# Mutating a minibinder against an ester cyclase

The surface that this minibinder covers on its target, an ester cyclase, consists mainly of a helix rich in methionine and glycine, together with neighboring loops. Much of it is nonpolar, though it also offers polar side chains and backbone groups. The structures and binding outcomes described here all come from computational prediction, not from measurement.

Target sequence: MSEDNKTSMQRLYQEVIGEGRIELIDELVSPGFVEHEAAPGLEPNRDGVKQFFGMFRAAAPDLTATVEDLIAEGDRVVARVWFSGTQTGELFGLPATGKQFRFQAIDILRFEEGLAVEHWGVTDMAGLMGQLGAPAPETAGTA

Starting binder, 66 residues: SIKHRSPAINFLTFLIEYLKQRGKSVDEIKEFAKSLGYSDKDFDLALKDEEELRKRGMTTLEFLKQ

Predicted starting complex, target first:
Amino acid sequence: MSEDNKTSMQRLYQEVIGEGRIELIDELVSPGFVEHEAAPGLEPNRDGVKQFFGMFRAAAPDLTATVEDLIAEGDRVVARVWFSGTQTGELFGLPATGKQFRFQAIDILRFEEGLAVEHWGVTDMAGLMGQLGAPAPETAGTA
Amino acid sequence: SIKHRSPAINFLTFLIEYLKQRGKSVDEIKEFAKSLGYSDKDFDLALKDEEELRKRGMTTLEFLKQ
Repeated sequence: MSEDNKTSMQRLYQEVIGEGRIELIDELVSPGFVEHEAAPGLEPNRDGVKQFFGMFRAAAPDLTATVEDLIAEGDRVVARVWFSGTQTGELFGLPATGKQFRFQAIDILRFEEGLAVEHWGVTDMAGLMGQLGAPAPETAGTA
Repeated sequence: SIKHRSPAINFLTFLIEYLKQRGKSVDEIKEFAKSLGYSDKDFDLALKDEEELRKRGMTTLEFLKQ
């Protein structure tokens, strides 16, 4: 159970996020899934998660997730993960910058009957946005 | 019209919206944006846009899809 849940979470990082197999979300995530961390404008459910990673993969086809810690207790799995890639497509209104990025997240998934049913987390989105969206030094008034 | 904003302003509008959702104050977000190199003028413009979209019941992502 705990090892199966850890394997499922690793598959989400490796196969869905890293390999772009968004369709696997239907196999790993419950239809009743609740997302507590949805970005504004995305549904707080399984479809919103598909949309989010679909957008991210389109903007950074080389997106990878490197799991640093993976801890299971009861029906929950916690991961500390680094996401990295290169922004070669549009993301959140920002045209492709060609910049490499790397940011950390802590994700908590709750599982029922082998499917992810709930997510909480913290993601260094501000760090990501700073890496991609900061004005060029000339526009930022660099000394 | 906010449709004619630079990509940097649109991105900052999304950042403001996102961080407000996470409970950050306008002052905290402004200081963060400043630390990233955004000018006060650009921040104030993005904030105005975020507030206008919010009044319309529209998210930044919905706006950017138009």

Each candidate is made by mutating the best design so far and is then compared with it.

## Candidate 1

Binder F32, in helix 2, rests against target A126. What follows from mutating F to E at position 32?

Prediction: The candidate outperforms the starting design in silico by a wide margin, and E32 is carried forward. The glutamate still touches target A126. Binder F11 trades target F92 for T97, while binder F14 gains target L94 and M125. The benefit may come from helix 1 settling differently, since the new charge finds no evident partner.

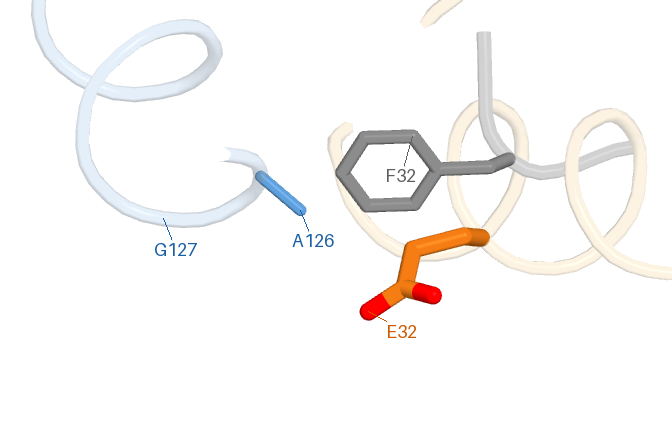
F to E at position 32 beside target A126 and G127, with the old side chain gray, the new one orange and target residues blue. Each close-up shows one of several predicted models, with close polar atoms joined by dashes; the discussion ignores those that don't recur across predictions.

## Candidate 2

In helix 1, binder L15 lies against target M125, A126 and M129. How does L to F at position 15 fare?

Prediction: It underperforms heavily in silico. The ring meets the same residues, but binder F11 returns from target T97 to F92, and binder F14 loses target L94 and M125. The added bulk plausibly disturbs the seating of helix 1.

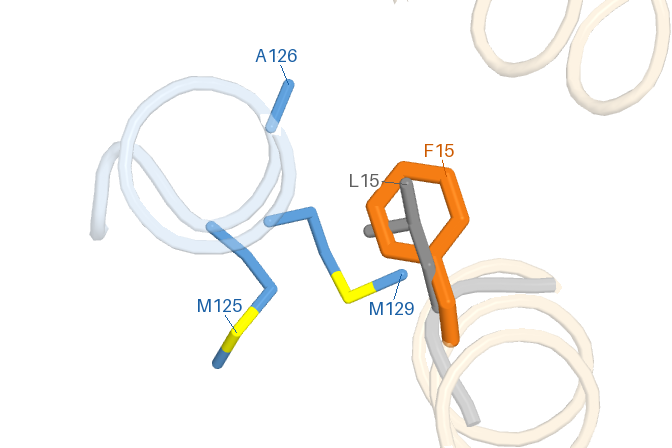
L to F at position 15, with target M125, A126 and M129.

## Candidate 3

Binder Y38, in a loop, hydrogen bonds to the backbone of target G133 and A134 and also touches P135. What does Y to L at position 38 do?

Prediction: In silico, this candidate greatly underperforms the best design so far. It has no reliable placement on the target. Leucine lacks both the ring and the hydroxyl, which probably help secure this loop at the end of the target helix.

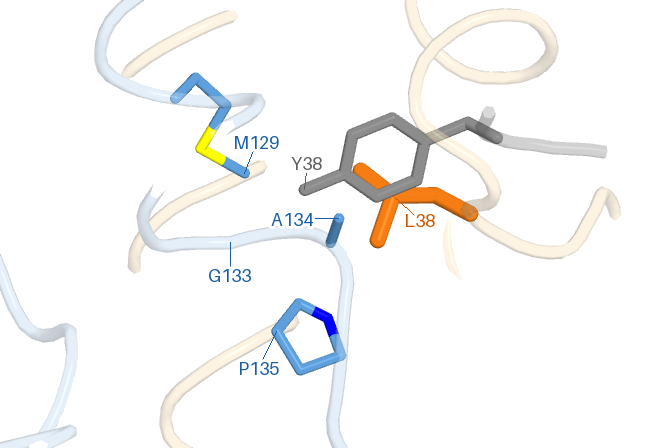
Y to L at position 38, with target M129, G133, A134 and P135.

## Candidate 4

Binder F11, in helix 1, sits among target L94, T97, M129, L132 and G133. What is the effect of F to I at position 11?

Prediction: The mutant underperforms sharply in silico. Isoleucine reaches only target L94 and M129, and binder Y38 loses its hydrogen bond to target A134. A shorter, branched side chain seems unable to fill the space between the target's loop and helix.

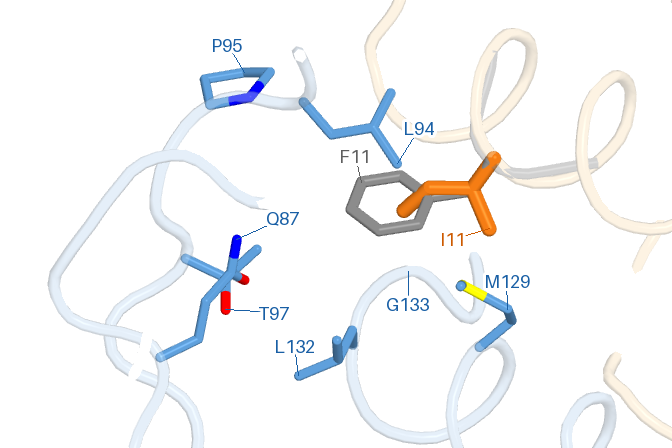
F to I at position 11, with target residues including L94, T97, M129 and L132.

## Candidate 5

Binder L15 contacts target M125, A126 and M129. What happens with L to E at position 15?

Prediction: It underperforms by a large margin in silico, and no dependable bound arrangement emerges. The likely cost is burying a charge against nonpolar side chains, with nothing to replace the water it gives up.

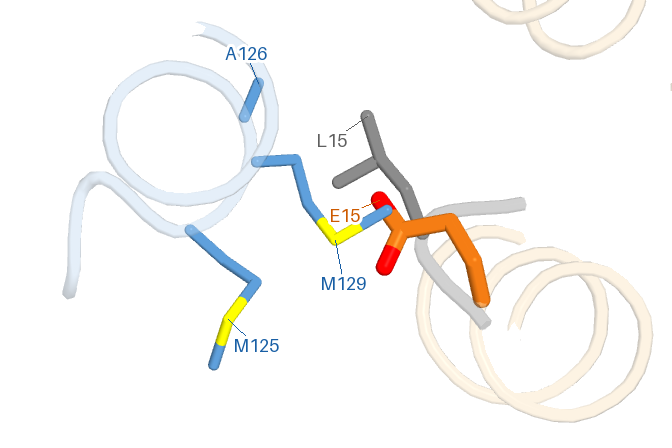
L to E at position 15, with target M125, A126 and M129.

## Candidate 6

Binder F11 touches target L94, T97, M129, L132 and G133, while binder L45, in helix 3, has no lasting target contact. How do F to Y at position 11 and L to I at position 45 fare together?

Prediction: The pair greatly outperforms the best design so far in silico, and both mutations are carried forward alongside E32. Binder Y11 keeps the old contacts, touches target P95, and hydrogen bonds to target Q87 and the P95 backbone. Binder I45 stays off the interface. Elsewhere, binder Y38 gains target M129 and G130, and binder L15 loses target M125. A hydroxyl finding polar partners beside a nonpolar pocket is a plausible explanation, although neither mutation is tested alone.

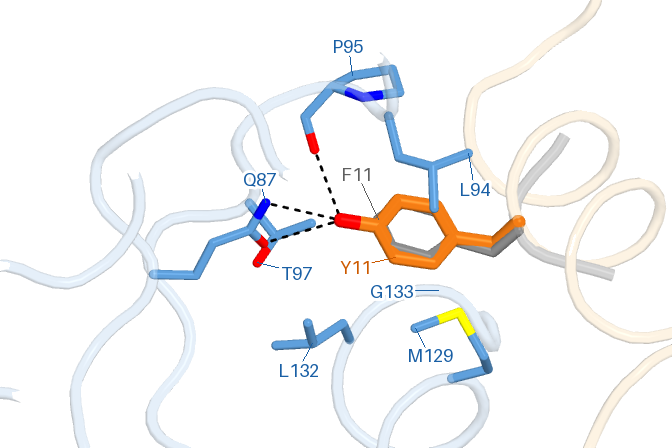
F to Y at position 11, with target residues including Q87, L94, P95 and M129.

## Candidate 7

Binder Y11 hydrogen bonds to target Q87 and P95, and binder E17, also in helix 1, touches target P40. What comes of Y to S at position 11 with E to A at position 17?

Prediction: This combination underperforms severely in silico. Serine retains only target L94 and M129, without the hydrogen bonds, while alanine still meets target P40. The vacated pocket is the likelier cause, but this candidate cannot separate the mutations.

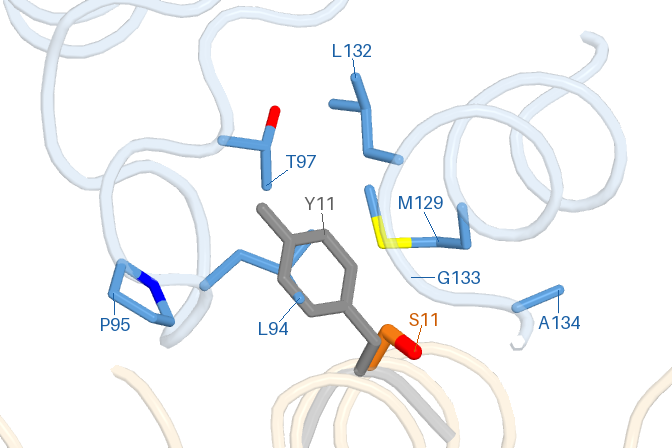
Y to S at position 11, with target residues including L94, P95, T97 and M129.

## Candidate 8

Binder L15 now touches target A126 and M129, and binder L19, a helical turn away, makes no consistent target contact. What results from L to F at both positions 15 and 19?

Prediction: In silico, the double mutant underperforms by far, and its position on the target is uncertain. Crowding at position 15 would agree with candidate 2, though the share due to position 19 is unknown.

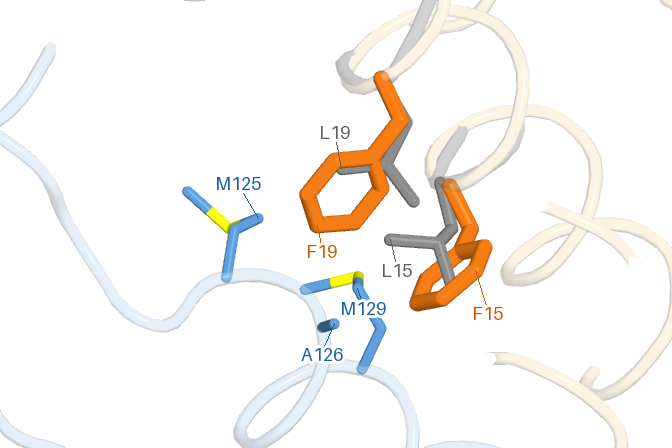
L to F at positions 15 and 19, overlaid on the earlier design's pose, with target M125, A126 and M129.

## Candidate 9

Binder T60, in helix 4, has no persistent contact with the target. How does T to V at position 60 compare?

Prediction: It strongly underperforms in silico. Valine also stays off the target, and binder Y38 loses its packing against target M129. These contacts do little to explain so large a drop.

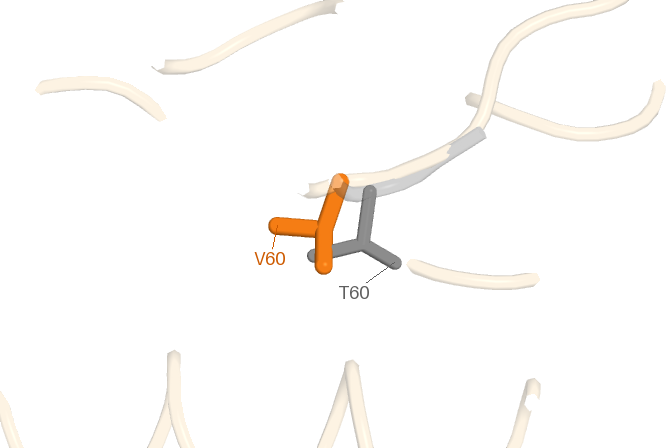
T to V at position 60, with no target residue near enough to be drawn.

## Candidate 10

Binder R22, in helix 1, forms a salt bridge with target E37 and hydrogen bonds to its backbone. What does R to K at position 22 bring?

Prediction: The lysine version underperforms markedly in silico. The salt bridge survives, but the backbone hydrogen bond goes, and binder Y11, F14 and Y38 lose packing against target P95, L94 and M129, respectively. Charge alone appears insufficient, perhaps because arginine's branched tip can engage side chain and backbone at once.

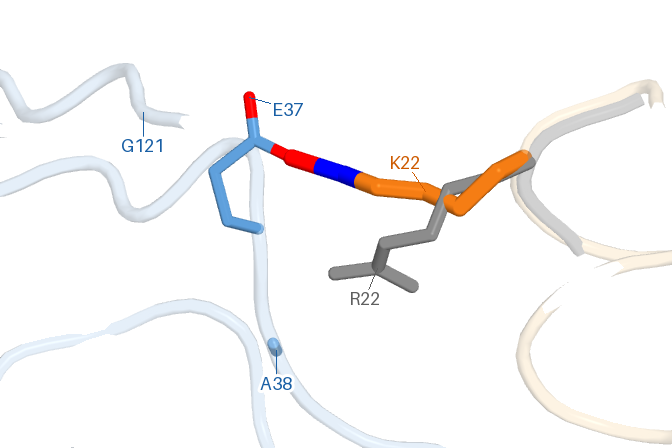
R to K at position 22, with target E37, A38 and G121.

## Candidate 11

Binder Y11 occupies the pocket between target L94 and M129, and binder L36, in helix 2, lies over target A126 and G130. What follows from Y to S at position 11 plus L to I at position 36?

Prediction: Together they underperform heavily in silico. Serine touches only target L94, which binder F14 and L64 no longer reach, while isoleucine keeps leucine's partners. The contacts point toward position 11, but either mutation could contribute.

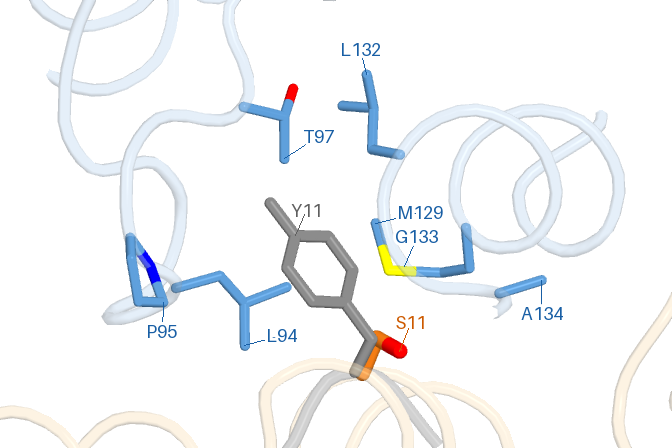
Y to S at position 11, with target residues including L94, M129, L132 and G133.

## Candidate 12

In helix 4, binder L61 meets target L42, M55 and F92, and binder L64 meets target G93 and L94. How do L to Y at position 61 and L to S at position 64 fare?

Prediction: The candidate underperforms in silico, plainly though not drastically. Tyrosine exchanges target L42 for G93, and serine keeps only target G93. Binder Y38 also lets go of target M129 and G130. Leucines probably suit this greasy patch better than polar replacements, although the two effects are not separated.

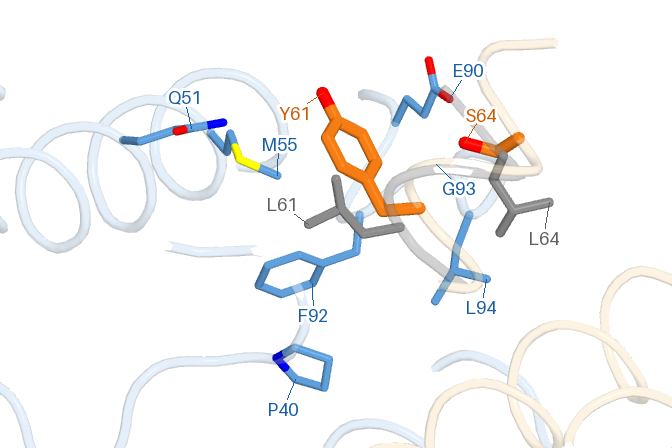
L to Y at position 61 and L to S at position 64, with target residues including M55, F92, G93 and L94.

## Candidate 13

Binder Y11 links to target Q87 and P95, whereas binder T60 has no regular target partner. What happens when Y to S at position 11 joins T to V at position 60?

Prediction: The result greatly underperforms in silico, with no trustworthy model of the complex. Valine alone is already costly in candidate 9, and removing the tyrosine may add to the damage.

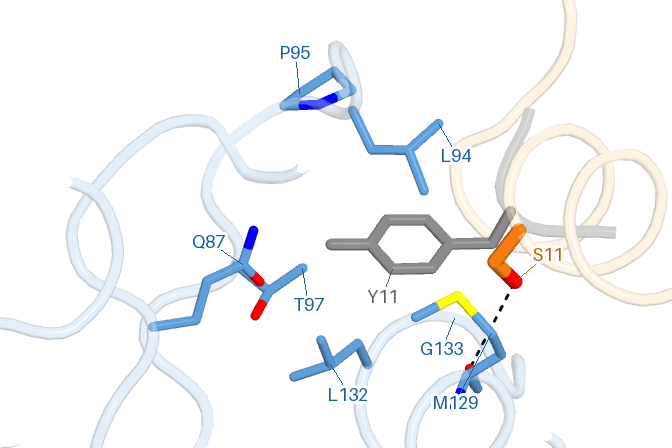
Y to S at position 11, with target residues including Q87, P95, T97 and M129.

## Candidate 14

Binder Y38 now hydrogen bonds to the backbone of target M129 and A134 and lies across target G130 and G133. What is the effect of Y to T at position 38?

Prediction: It underperforms by a wide margin in silico and cannot be placed on the target with confidence. Threonine has a hydroxyl but is probably too short to reach the same backbone groups. Together with candidate 3, this suggests a need for tyrosine's combination of reach, flat ring and polar tip.

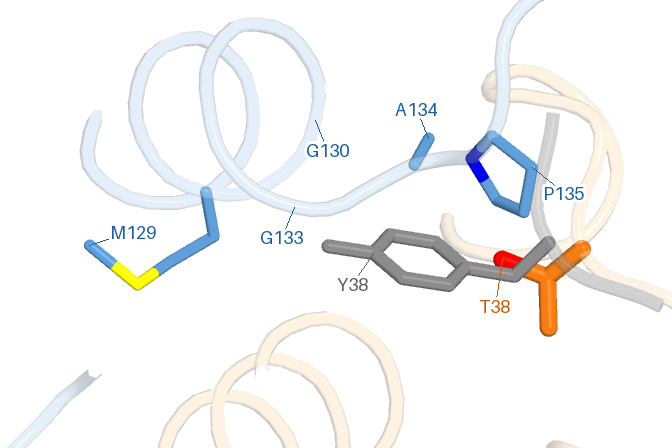
Y to T at position 38, overlaid on the earlier design's pose, with target M129, G130, G133, A134 and P135.

## Candidate 15

Binder Q21, in helix 1, hydrogen bonds to the backbone of target A38 and touches target P40. How does Q to N at position 21 fare?

Prediction: In silico, asparagine underperforms severely, leaving the bound arrangement unresolved. The amide is the same, but a side chain shorter by one carbon may not reach the target backbone.

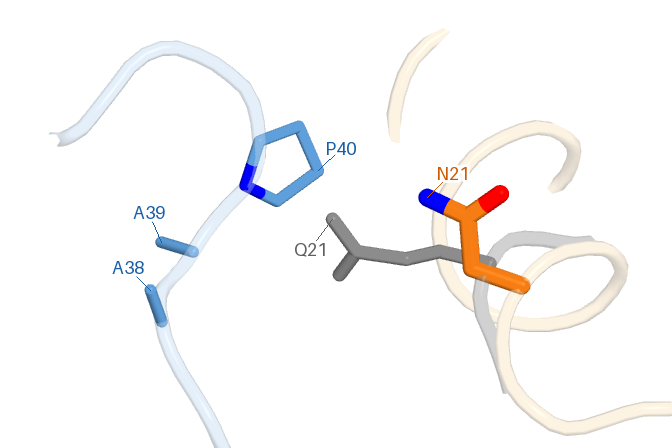
Q to N at position 21, with target A38, A39 and P40.

## Candidate 16

Binder Y11 hydrogen bonds to target Q87 and P95 and nestles among target L94, T97, M129, L132 and G133. What does Y to S at position 11 do alone?

Prediction: The single mutant underperforms sharply in silico. Serine keeps only target L94, and binder F14, Y38 and L61 lose packing against target L94, M129 and L42, respectively. This mutation suffices for a large loss, probably by emptying the pocket and removing the hydrogen bonds, and it could account for much of the decline in candidates 7, 11 and 13.

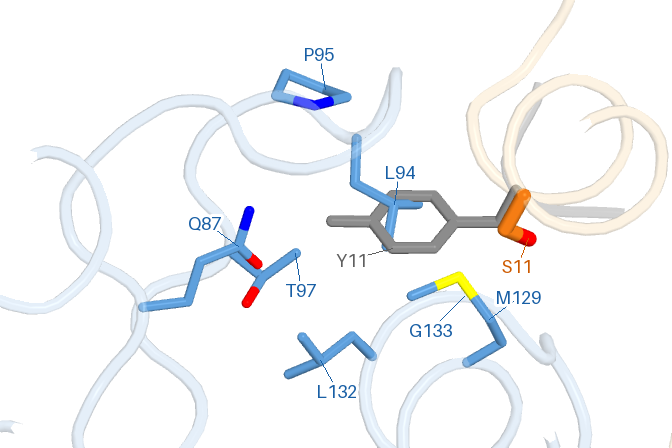
Y to S at position 11, with target residues including Q87, L94, P95 and L132.

## Candidate 17

Binder L36 rests on target A126 and G130. What comes of L to I at position 36 by itself?

Prediction: It plainly underperforms in silico. Isoleucine keeps both partners, but binder E32 loses target A126, and binder Y38 shifts a backbone hydrogen bond from target M129 to G133. Branching nearer the binder's backbone may alter how helix 2 lies against these small residues.

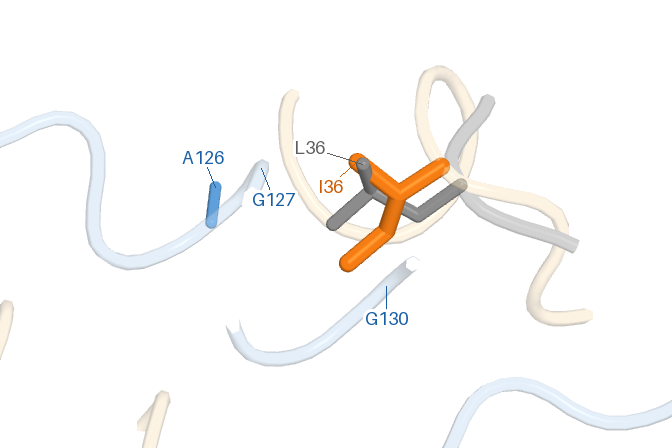
L to I at position 36, with target A126, G127 and G130.

## What this target wants from a binder

The best design overall is candidate 6, which carries F to Y at position 11, F to E at position 32 and L to I at position 45. It far outperforms the starting design in silico, and its interface is predicted with confidence.

Final sequence: SIKHRSPAINYLTFLIEYLKQRGKSVDEIKEEAKSLGYSDKDFDIALKDEEELRKRGMTTLEFLKQ

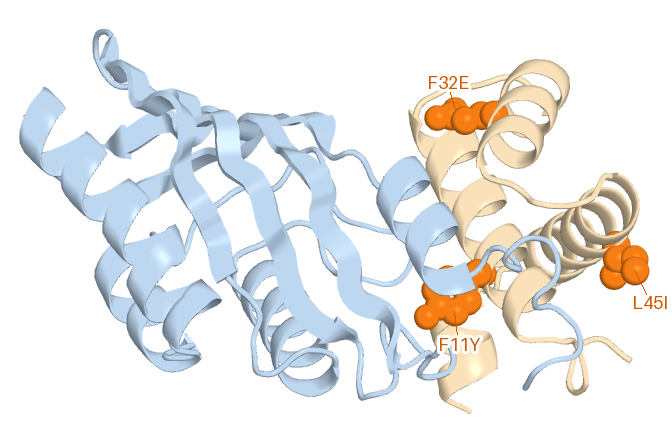
The whole final complex, with the target pale blue, the binder pale orange and side chains that differ from the start as orange spheres.

The predictions favor a closely fitted nonpolar interface edged with hydrogen bonds, many of them to the target backbone. On the binder, that means tyrosine at position 11 to fill the pocket and reach target Q87 and P95, and tyrosine at position 38 to cover the end of the target helix. Binder Q21 and R22 supply the long polar side chains that meet target A38 and E37.

Leucine is favored at binder positions 15 and 36 and, judged as a pair, at 61 and 64. Glutamate is preferred to phenylalanine at position 32, and threonine to valine at position 60, although the latter site has no steady target partner.

The predictions argue against extra bulk or negative charge at position 15, smaller nonaromatic residues at 11 and 38, and even the conservative substitutions tried at 21, 22 and 36.